Researcher: A phenylalanine flanked by two aspartates marks one loop of the site on our target, a DUF35 domain-containing protein from Mycobacteriales. The binder is an antibody Fv, with its heavy chain (HC) and light chain (LC) each numbered sequentially.

Target: MTEPSELTAEFWKAASQQQLVAPRCNGTGRYFFPPERCVPGTASTDWSYAECSGRATVYTFSVVHRPPSADFDAPYILAVVDLEEGCAMLTNIVDCSPDEVRVGMPVQVAFLEVDGGALPVFRPVAQ

Starting design: VH: QVQLVQSGAEVKKPGASVKVSCKAFGYTFTSRYIHWVRQAPGQGLEWVGWIYPNNGKTNYAQKFQGRVTMTRDTSISTAYMELSRLRSDDTAVYYCARNNILSYPFAIWGQGTMVTVSS VL: DIQMTQSPSSVSASVGDRVTIACRASESIYRSLNWYQQRPGKAPQLLIYAASNLHSGVPSRFSGSGSGTDFTLTINSLQPEDFATYYCQQYERTPRTFGGGTKLEIK

The predicted pose of the binder on its target:
């Protein structure tokens, strides 16, 4: 567990199987993101990927009107979500108009097919 | 600006094959799925399948499994749909369409290619 | 496969009228529903995505609502250019499926 691609391989494999996982300290049970060699704030390497429910809330967001390339359809929503498990994740909010997104909004993970794999994104929970 | 341009109308006999092309302009061809949708005269829309041009991966509706082949040529930004063992009920306009990157609507459609299958 | 049922199959209305078109899915599709407009001889054009979001350039007289299995497209203050056939399409599951269409005829 020493190379960046090795750190994320299990995350992407789980995403391709429609499952959200995140690093979890084996000693404390605390989740963190992104994966790093050591549990944040410690020298411990004793962590593994664990299943997440996929439920989250929007912590902050930005509506991007000028995308980085012509390959993106504007506008789109870039967000940090707080996972139910207690860690934050940078992601996109989809199936949501720019006028609808709010801080504190409940969201659920979905998986978009991109680049031959699956990208975890978040969408408003159904009412 | 962003545009999908399809090959011209085709007339075929039953049992033959047809290959329709869809050339992409104004975006990175390999960055989006290309979907194929057909419409028989006076009828509704029917999804045929998709191709991901980056790696050539495909997904076909069950109805077309074994008769449809979707390919692409990334050097000329062109997707192809070939339908074999044609029947008269394959007579339809065949559209290619592109999805959006962070959602799945078909915002960009080709102009359509009429394929007529008659004896 | 998820079956999409549109009603009515056709409707006649006058300019200025309010028209509502329904679309029902055979199982829950969340908000994963698009609406397309197709004029005769033309490719379909996207109107609404994710049940309620207007595509760029679509007049505000169009609106969509619904989630789960029941969805509606509403056209307020019908204009002559709205004469067309309208299709719903789900994208929650493969294969993507379309409703049978609703032909809007202007009196």
């Amino acid at each position: 567990m020493t190379e960046p691609s090795e750190l994320t391989a299990e995350f992407w494999k789980a995403a391709s199987q429609q499952q959200l996982v995140a690093p979890r300290c084996n000693g404390t049970g605390r989740y963190f993101f992104p994966p790093e060699r050591c549990v944040p704030g410690t020298a411990s390497t004793d962590w593994s990927y664990a299943e997440c429910s996929g439920r989250a809330t929007v912590y902050t967001f930005s509506v991007v009107h000028r995308p980085p390339s012509a390959d993106f359809d504007a506008p789109y929503i870039l967000a940090v979500v707080d996972l139910e498990e207690g860690c934050a994740m940078l992601t996109n909010i989809v199936d949501c108009s720019p006028d609808e997104v709010r801080v504190g909004m409940p969201v659920q993970v979905a998986f978009l097919e991109v680049d031959g794999g699956a990208l975890p994104v978040f969408r408003p929970v159904a009412q | 600006q962003v545009q999908l341009v399809q090959s011209g109308a085709e007339v075929k006999k039953p049992g033959a094959s047809v290959k329709v092309s869809c050339k992409a302009f104004g975006y990175t061809f390999t960055s989006r799925y290309i979907h194929w949708v057909r419409q028989a005269p006076g009828q509704g829309l029917e999804w045929v399948g998709w191709i991901y041009p980056n790696n050539g991966k495909t997904n076909y509706a069950q109805k077309f499994q074994g008769r449809v082949t979707m390919t692409r040529d990334t050097s000329i930004s062109t997707a192809y749909m070939e339908l074999s063992r044609l029947r008269s009920d394959d007579t339809a306009v065949y559209y290619c369409a592109r999805n959006n990157i962070l959602s799945y609507p078909f915002a960009i459609w080709g102009q359509g290619t009429m394929v007529t299958v008659s004896s | 496969d998820i079956q999409m049922t549109q009603s009515p199959s056709s409707v006649s209305a006058s300019v200025g009228d309010r028209v509502t078109i329904a679309c029902r899915a055979s199982e829950s599709i969340y908000r994963s529903l698009n609406w397309y407009q197709q004029r005769p001889g033309k490719a379909p054009q996207l109107l609404i995505y994710a049940a309620s979001n207007l595509h760029s350039g679509v007049p505000s007289r169009f609106s969509g609502s619904g989630s789960g299995t029941d969805f509606t497209l509403t056209i307020n203050s019908l204009q002559p250019e709205d004469f067309a056939t309208y299709y719903c399409q789900q994208y929650e599951r493969t294969p993507r499926t379309f409703g049978g269409g609703t032909k809007l005829e202007i009196k």

Modeller: Every structure and effect here is computed rather than measured, resting on how a structure prediction model rates the interface.

Researcher: What does LC Arg31Gly do?

Modeller: This CDR-L1 arginine has no assignable contacts, because the starting design has no reliable placement on the target. The variant scores below the start and is also unplaced. Glycine removes a charge and may loosen the loop, but no contacts confirm either explanation.

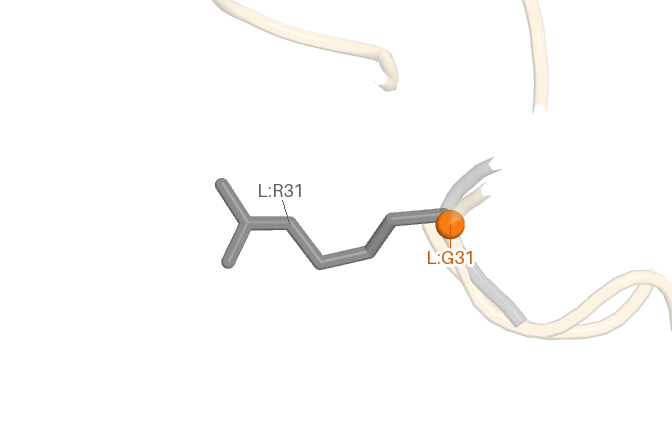
LC Arg31Gly, with the old binder laid onto the new pose; close-ups show the old side chain gray, the new one orange and target residues blue, though none is near enough here. Throughout, dashed lines are the polar contacts of just the one model drawn; some don't hold up in repeat predictions, and the text doesn't count them.

Researcher: And its neighbour, with LC Tyr30Ala?

Modeller: The tyrosine's partners in the start are likewise unknown. Predicted binding is weaker with alanine. The pose stays uncertain, so I can only suggest that the large ring offers useful surface.

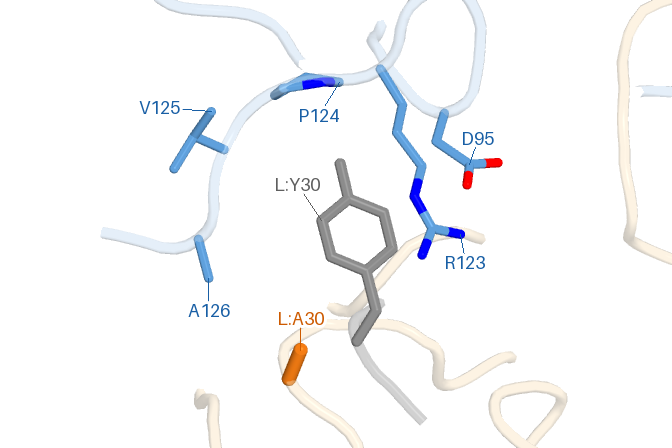
LC Tyr30Ala, with target Asp95, Arg123, Pro124 and Ala126.

Researcher: What about adding a ring through LC Glu92Tyr?

Modeller: That replaces a CDR-L3 acid whose contacts are unresolved. The variant underperforms the start in silico. The lost charge may matter, but there is no dependable pose to show it.

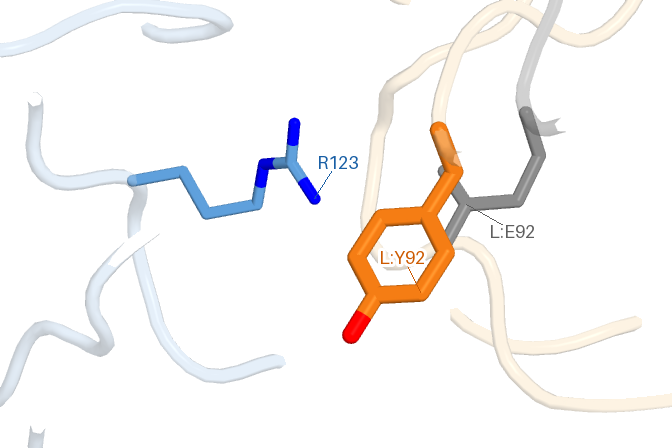
LC Glu92Tyr, with target Arg123.

Researcher: And adding an acid, with LC Asn53Glu?

Modeller: The asparagine sits in CDR-L2, with no established partner. Predicted binding is essentially unchanged, so the start remains the current lead. Trading one polar side chain for another leaves the placement unsettled.

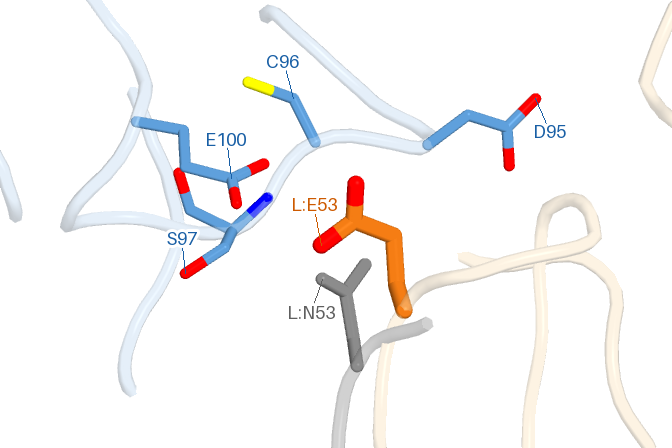
LC Asn53Glu, with target Asp95, Cys96, Ser97 and Glu100.

Researcher: How does LC Tyr30Ile fare?

Modeller: It removes the same unplaced CDR-L1 tyrosine, and is a poorer predicted binder than the start. No trustworthy contacts emerge, but a branched hydrocarbon, like alanine, apparently cannot stand in for tyrosine.

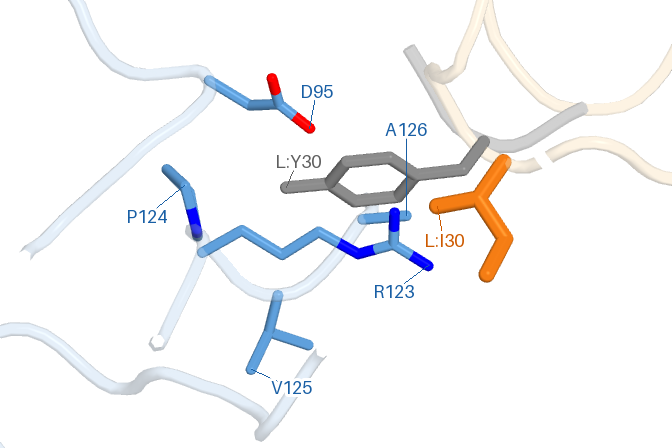
LC Tyr30Ile, with target Asp95, Arg123, Pro124 and Ala126.

Researcher: What happens with LC Ala50Leu?

Modeller: This enlarges a small CDR-L2 residue whose target neighbours are undefined. It scores below the start. Crowding is conceivable, though the pose is too doubtful to tell.

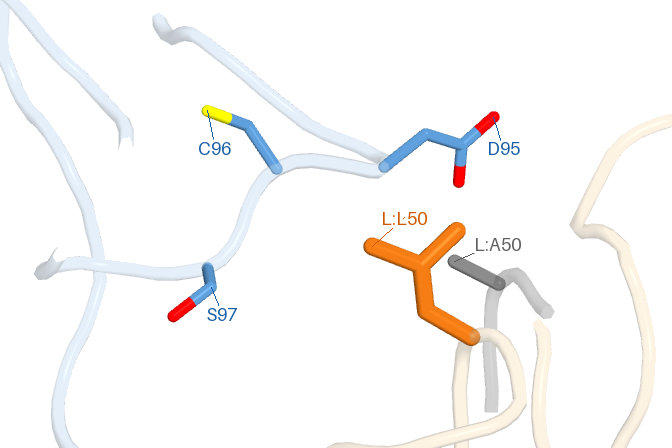
LC Ala50Leu, with target Asp95, Cys96 and Ser97.

Researcher: And LC Asn53Ile?

Modeller: Again the CDR-L2 asparagine has no contacts I can name. Predicted binding is far stronger, and this variant becomes the current lead. The Fv now takes a defined position, with LC Ile53 resting against target Cys96 and Ser97. Since glutamate makes little difference here, the likely gain is a nonpolar surface that fits this target loop.

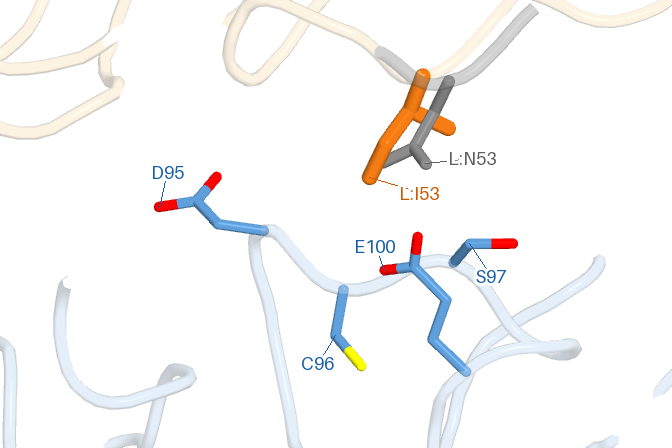
LC Asn53Ile, with target Asp95, Cys96, Ser97 and Glu100.

Researcher: With that swap carried forward, what does LC Tyr30Ile do?

Modeller: In the current lead, LC Tyr30 lies against target Arg123, Pro124 and Ala126, and hydrogen-bonds to the Pro124 backbone. The variant is expected to be a far weaker binder. It no longer has a reliable placement. Isoleucine lacks both the flat ring and the hydroxyl, which probably help anchor the light chain.

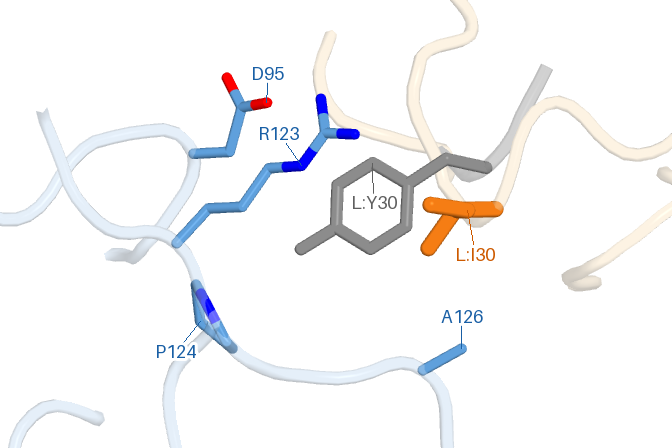
LC Tyr30Ile, with target Asp95, Arg123, Pro124 and Ala126.

Researcher: On the heavy chain, what about HC Ile101Arg?

Modeller: This CDR-H3 isoleucine touches target Phe72, the phenylalanine between the aspartates. The variant outperforms the current lead in silico and takes its place. HC Arg101 forms a salt bridge with target Asp115, leans on Val114, and hydrogen-bonds through its own backbone to Asp73.

Elsewhere, target Glu113 gains a hydrogen bond from HC Tyr33, packing from HC Trp50 and a salt bridge with HC Lys57, while HC Tyr52 loses its hydrogen bonds to target Asp115. A long, positive side chain plausibly suits this acidic stretch, and the shifted contacts around it may contribute too.

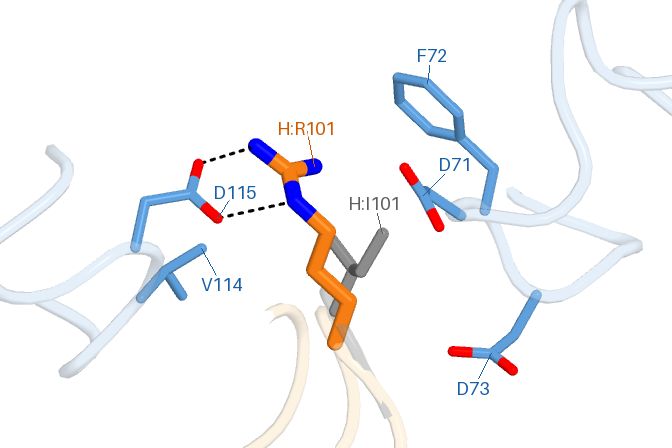
HC Ile101Arg, with target Phe72, Asp73, Val114 and Asp115.

Researcher: Keeping both swaps, how does LC Tyr30Leu compare?

Modeller: The tyrosine now touches target Asp95 as well as Arg123, Pro124 and Ala126, and still bonds to the Pro124 backbone. Leucine gives a poorer predicted binder. It only grazes Arg123, and LC Arg31 loses its salt bridge to target Glu100 and its contact with Pro124. The hydrogen bond from HC Tyr104 to the target Glu113 backbone also goes, although LC Ser32 gains one to target Arg123. The tyrosine seems to support neighbouring contacts in a way hydrophobic bulk alone does not.

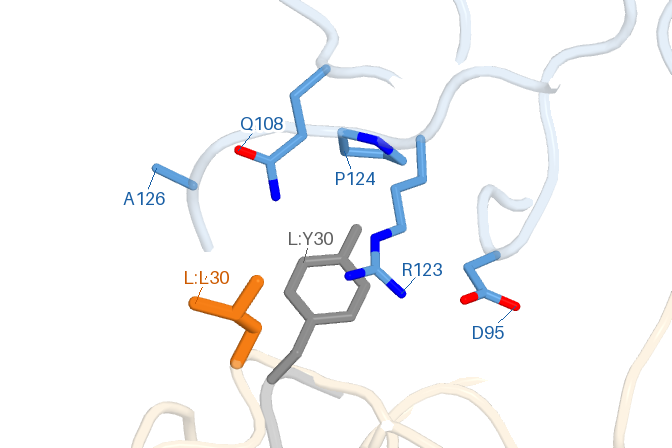
LC Tyr30Leu, with target Asp95, Gln108, Arg123, Pro124 and Ala126.

Researcher: What of another tyrosine, with HC Tyr104Ser?

Modeller: This one, in CDR-H3, sits against target Leu112 and hydrogen-bonds to the Glu113 backbone. The variant scores about level with the current lead, and the swap is not kept. Serine scarcely reaches Leu112, and LC Tyr30 loses touch with target Asp95. The contacts do not explain why these losses cost so little.

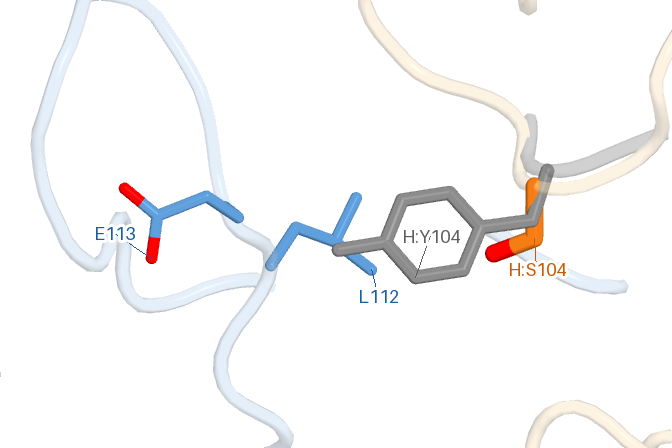
HC Tyr104Ser, with target Leu112 and Glu113.

Researcher: And HC Trp50Asn?

Modeller: The CDR-H2 tryptophan rests against target Glu113. Predicted binding is weaker after the swap. Asparagine makes no lasting target contact, and HC Tyr33 loses its hold on target Glu113, Val114 and Gly116. HC Tyr52 gains hydrogen bonds to the target backbone at Asp115 and Gly116, and HC Arg101 meets target Phe72, apparently without compensating. The broad indole may help position HC Tyr33.

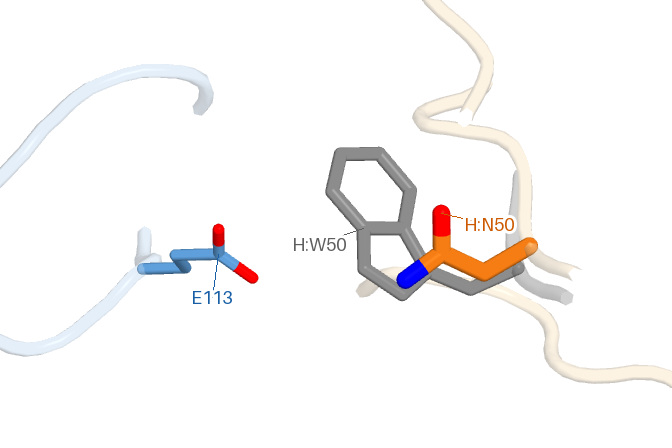
HC Trp50Asn, with target Glu113.

Researcher: What does HC Tyr33Phe do?

Modeller: This CDR-H1 tyrosine lies against target Glu113 and Val114, and hydrogen-bonds to Glu113 and the Gly116 backbone. The variant scores far below the current lead. Phenylalanine just brushes Glu113. The HC Lys57 salt bridge disappears, as does the packing of HC Tyr52 on target Gly116 and HC Arg101 on target Val114, while the HC Thr28 backbone gains a hydrogen bond to target Asp71. Only a hydroxyl is removed, so its bonds probably organize this part of the interface.

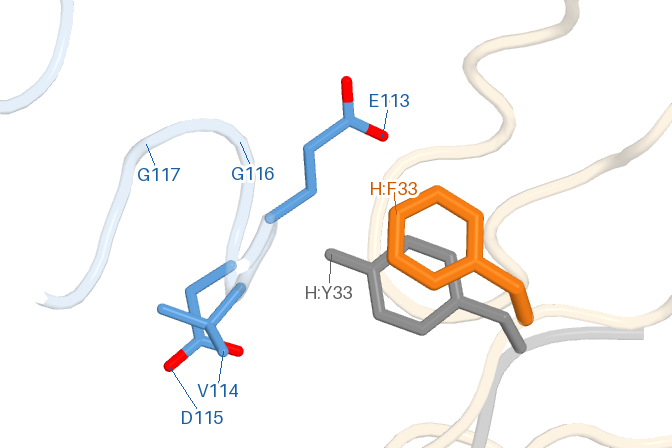
HC Tyr33Phe, with target Glu113, Val114, Asp115 and Gly116.

Researcher: How about LC Ser32Phe?

Modeller: The CDR-L1 serine makes only glancing contact with target Asp95 and Arg123. With phenylalanine, predicted binding is far weaker. The Fv loses its defined placement, perhaps because a bulky, nonpolar ring cannot fit beside those charged residues. A position with little contact can still have little room.

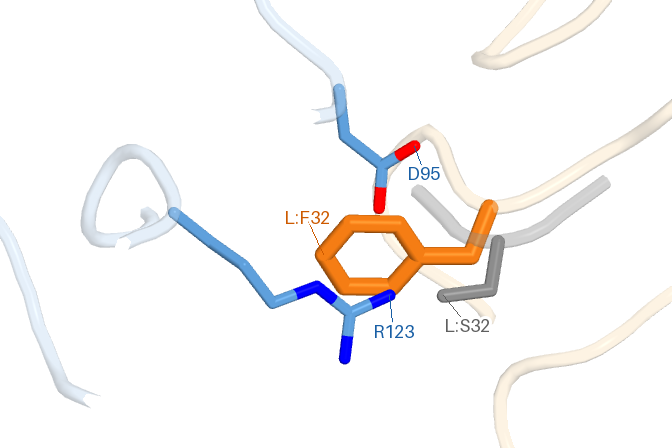
LC Ser32Phe, with target Asp95 and Arg123.

Researcher: And HC Asn100Ile?

Modeller: This CDR-H3 asparagine nestles against target Asp73. The variant underperforms the current lead in silico. Isoleucine keeps that contact, but HC Trp50 parts from target Glu113 and HC Arg101 from target Val114. A branched, nonpolar residue may shift the loop, or make a less suitable neighbour for a carboxylate.

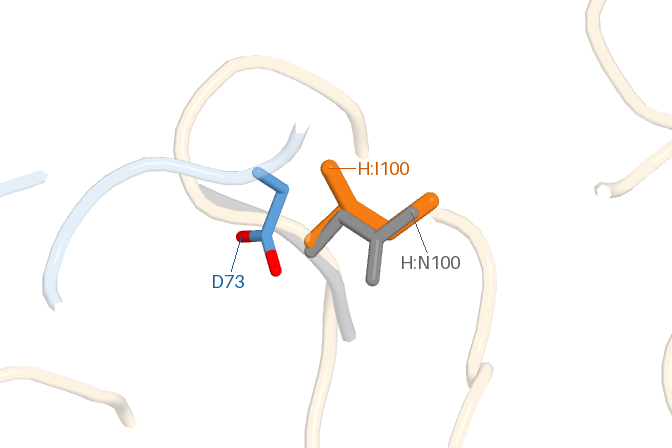
HC Asn100Ile, with target Asp73.

Researcher: Which design comes out best overall?

Modeller: The one carrying LC Asn53Ile/HC Ile101Arg. It is expected to be a far stronger binder than the start, with moderate confidence in its modelled interface.

Its sequence: VH: QVQLVQSGAEVKKPGASVKVSCKAFGYTFTSRYIHWVRQAPGQGLEWVGWIYPNNGKTNYAQKFQGRVTMTRDTSISTAYMELSRLRSDDTAVYYCARNNRLSYPFAIWGQGTMVTVSS VL: DIQMTQSPSSVSASVGDRVTIACRASESIYRSLNWYQQRPGKAPQLLIYAASILHSGVPSRFSGSGSGTDFTLTINSLQPEDFATYYCQQYERTPRTFGGGTKLEIK

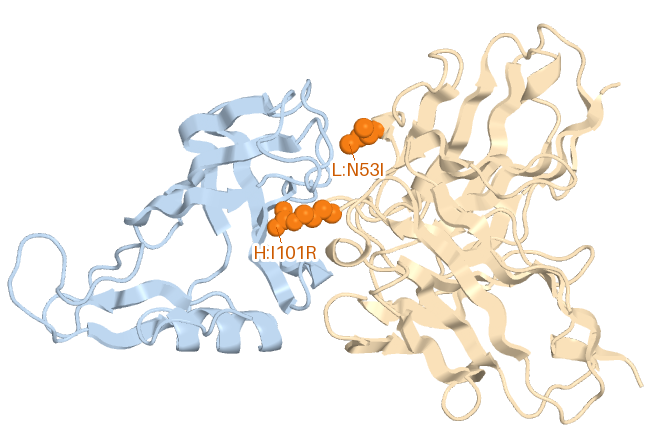
The whole final complex, with the target pale blue, the binder pale orange and the LC Asn53Ile/HC Ile101Arg side chains as orange spheres.

Researcher: So what does this target want from a binder?

Modeller: The predictions favor positive charges and hydrogen-bond donors facing its acidic residues. That means arginine at HC 101 for target Asp115, and tyrosine at HC 33, backed by tryptophan at HC 50, for target Glu113. Salt bridges from HC Lys57 to target Glu113, and from HC Arg32 and Arg98 to target Asp73, fit the pattern, though no variant tests them directly.

On the light chain, they favor nonpolar isoleucine at LC 53 against target Cys96 and Ser97, and tyrosine at LC 30 against target Pro124. They also favor keeping LC Arg31 and LC Glu92, which pair with target Glu100 and Arg123 respectively in the final model.

They argue against bulk at LC 32 or LC 50, aliphatic replacements at LC 30, isoleucine at HC 100, and removing the HC Tyr33 hydroxyl. HC 104 appears more forgiving, accepting serine with little predicted change.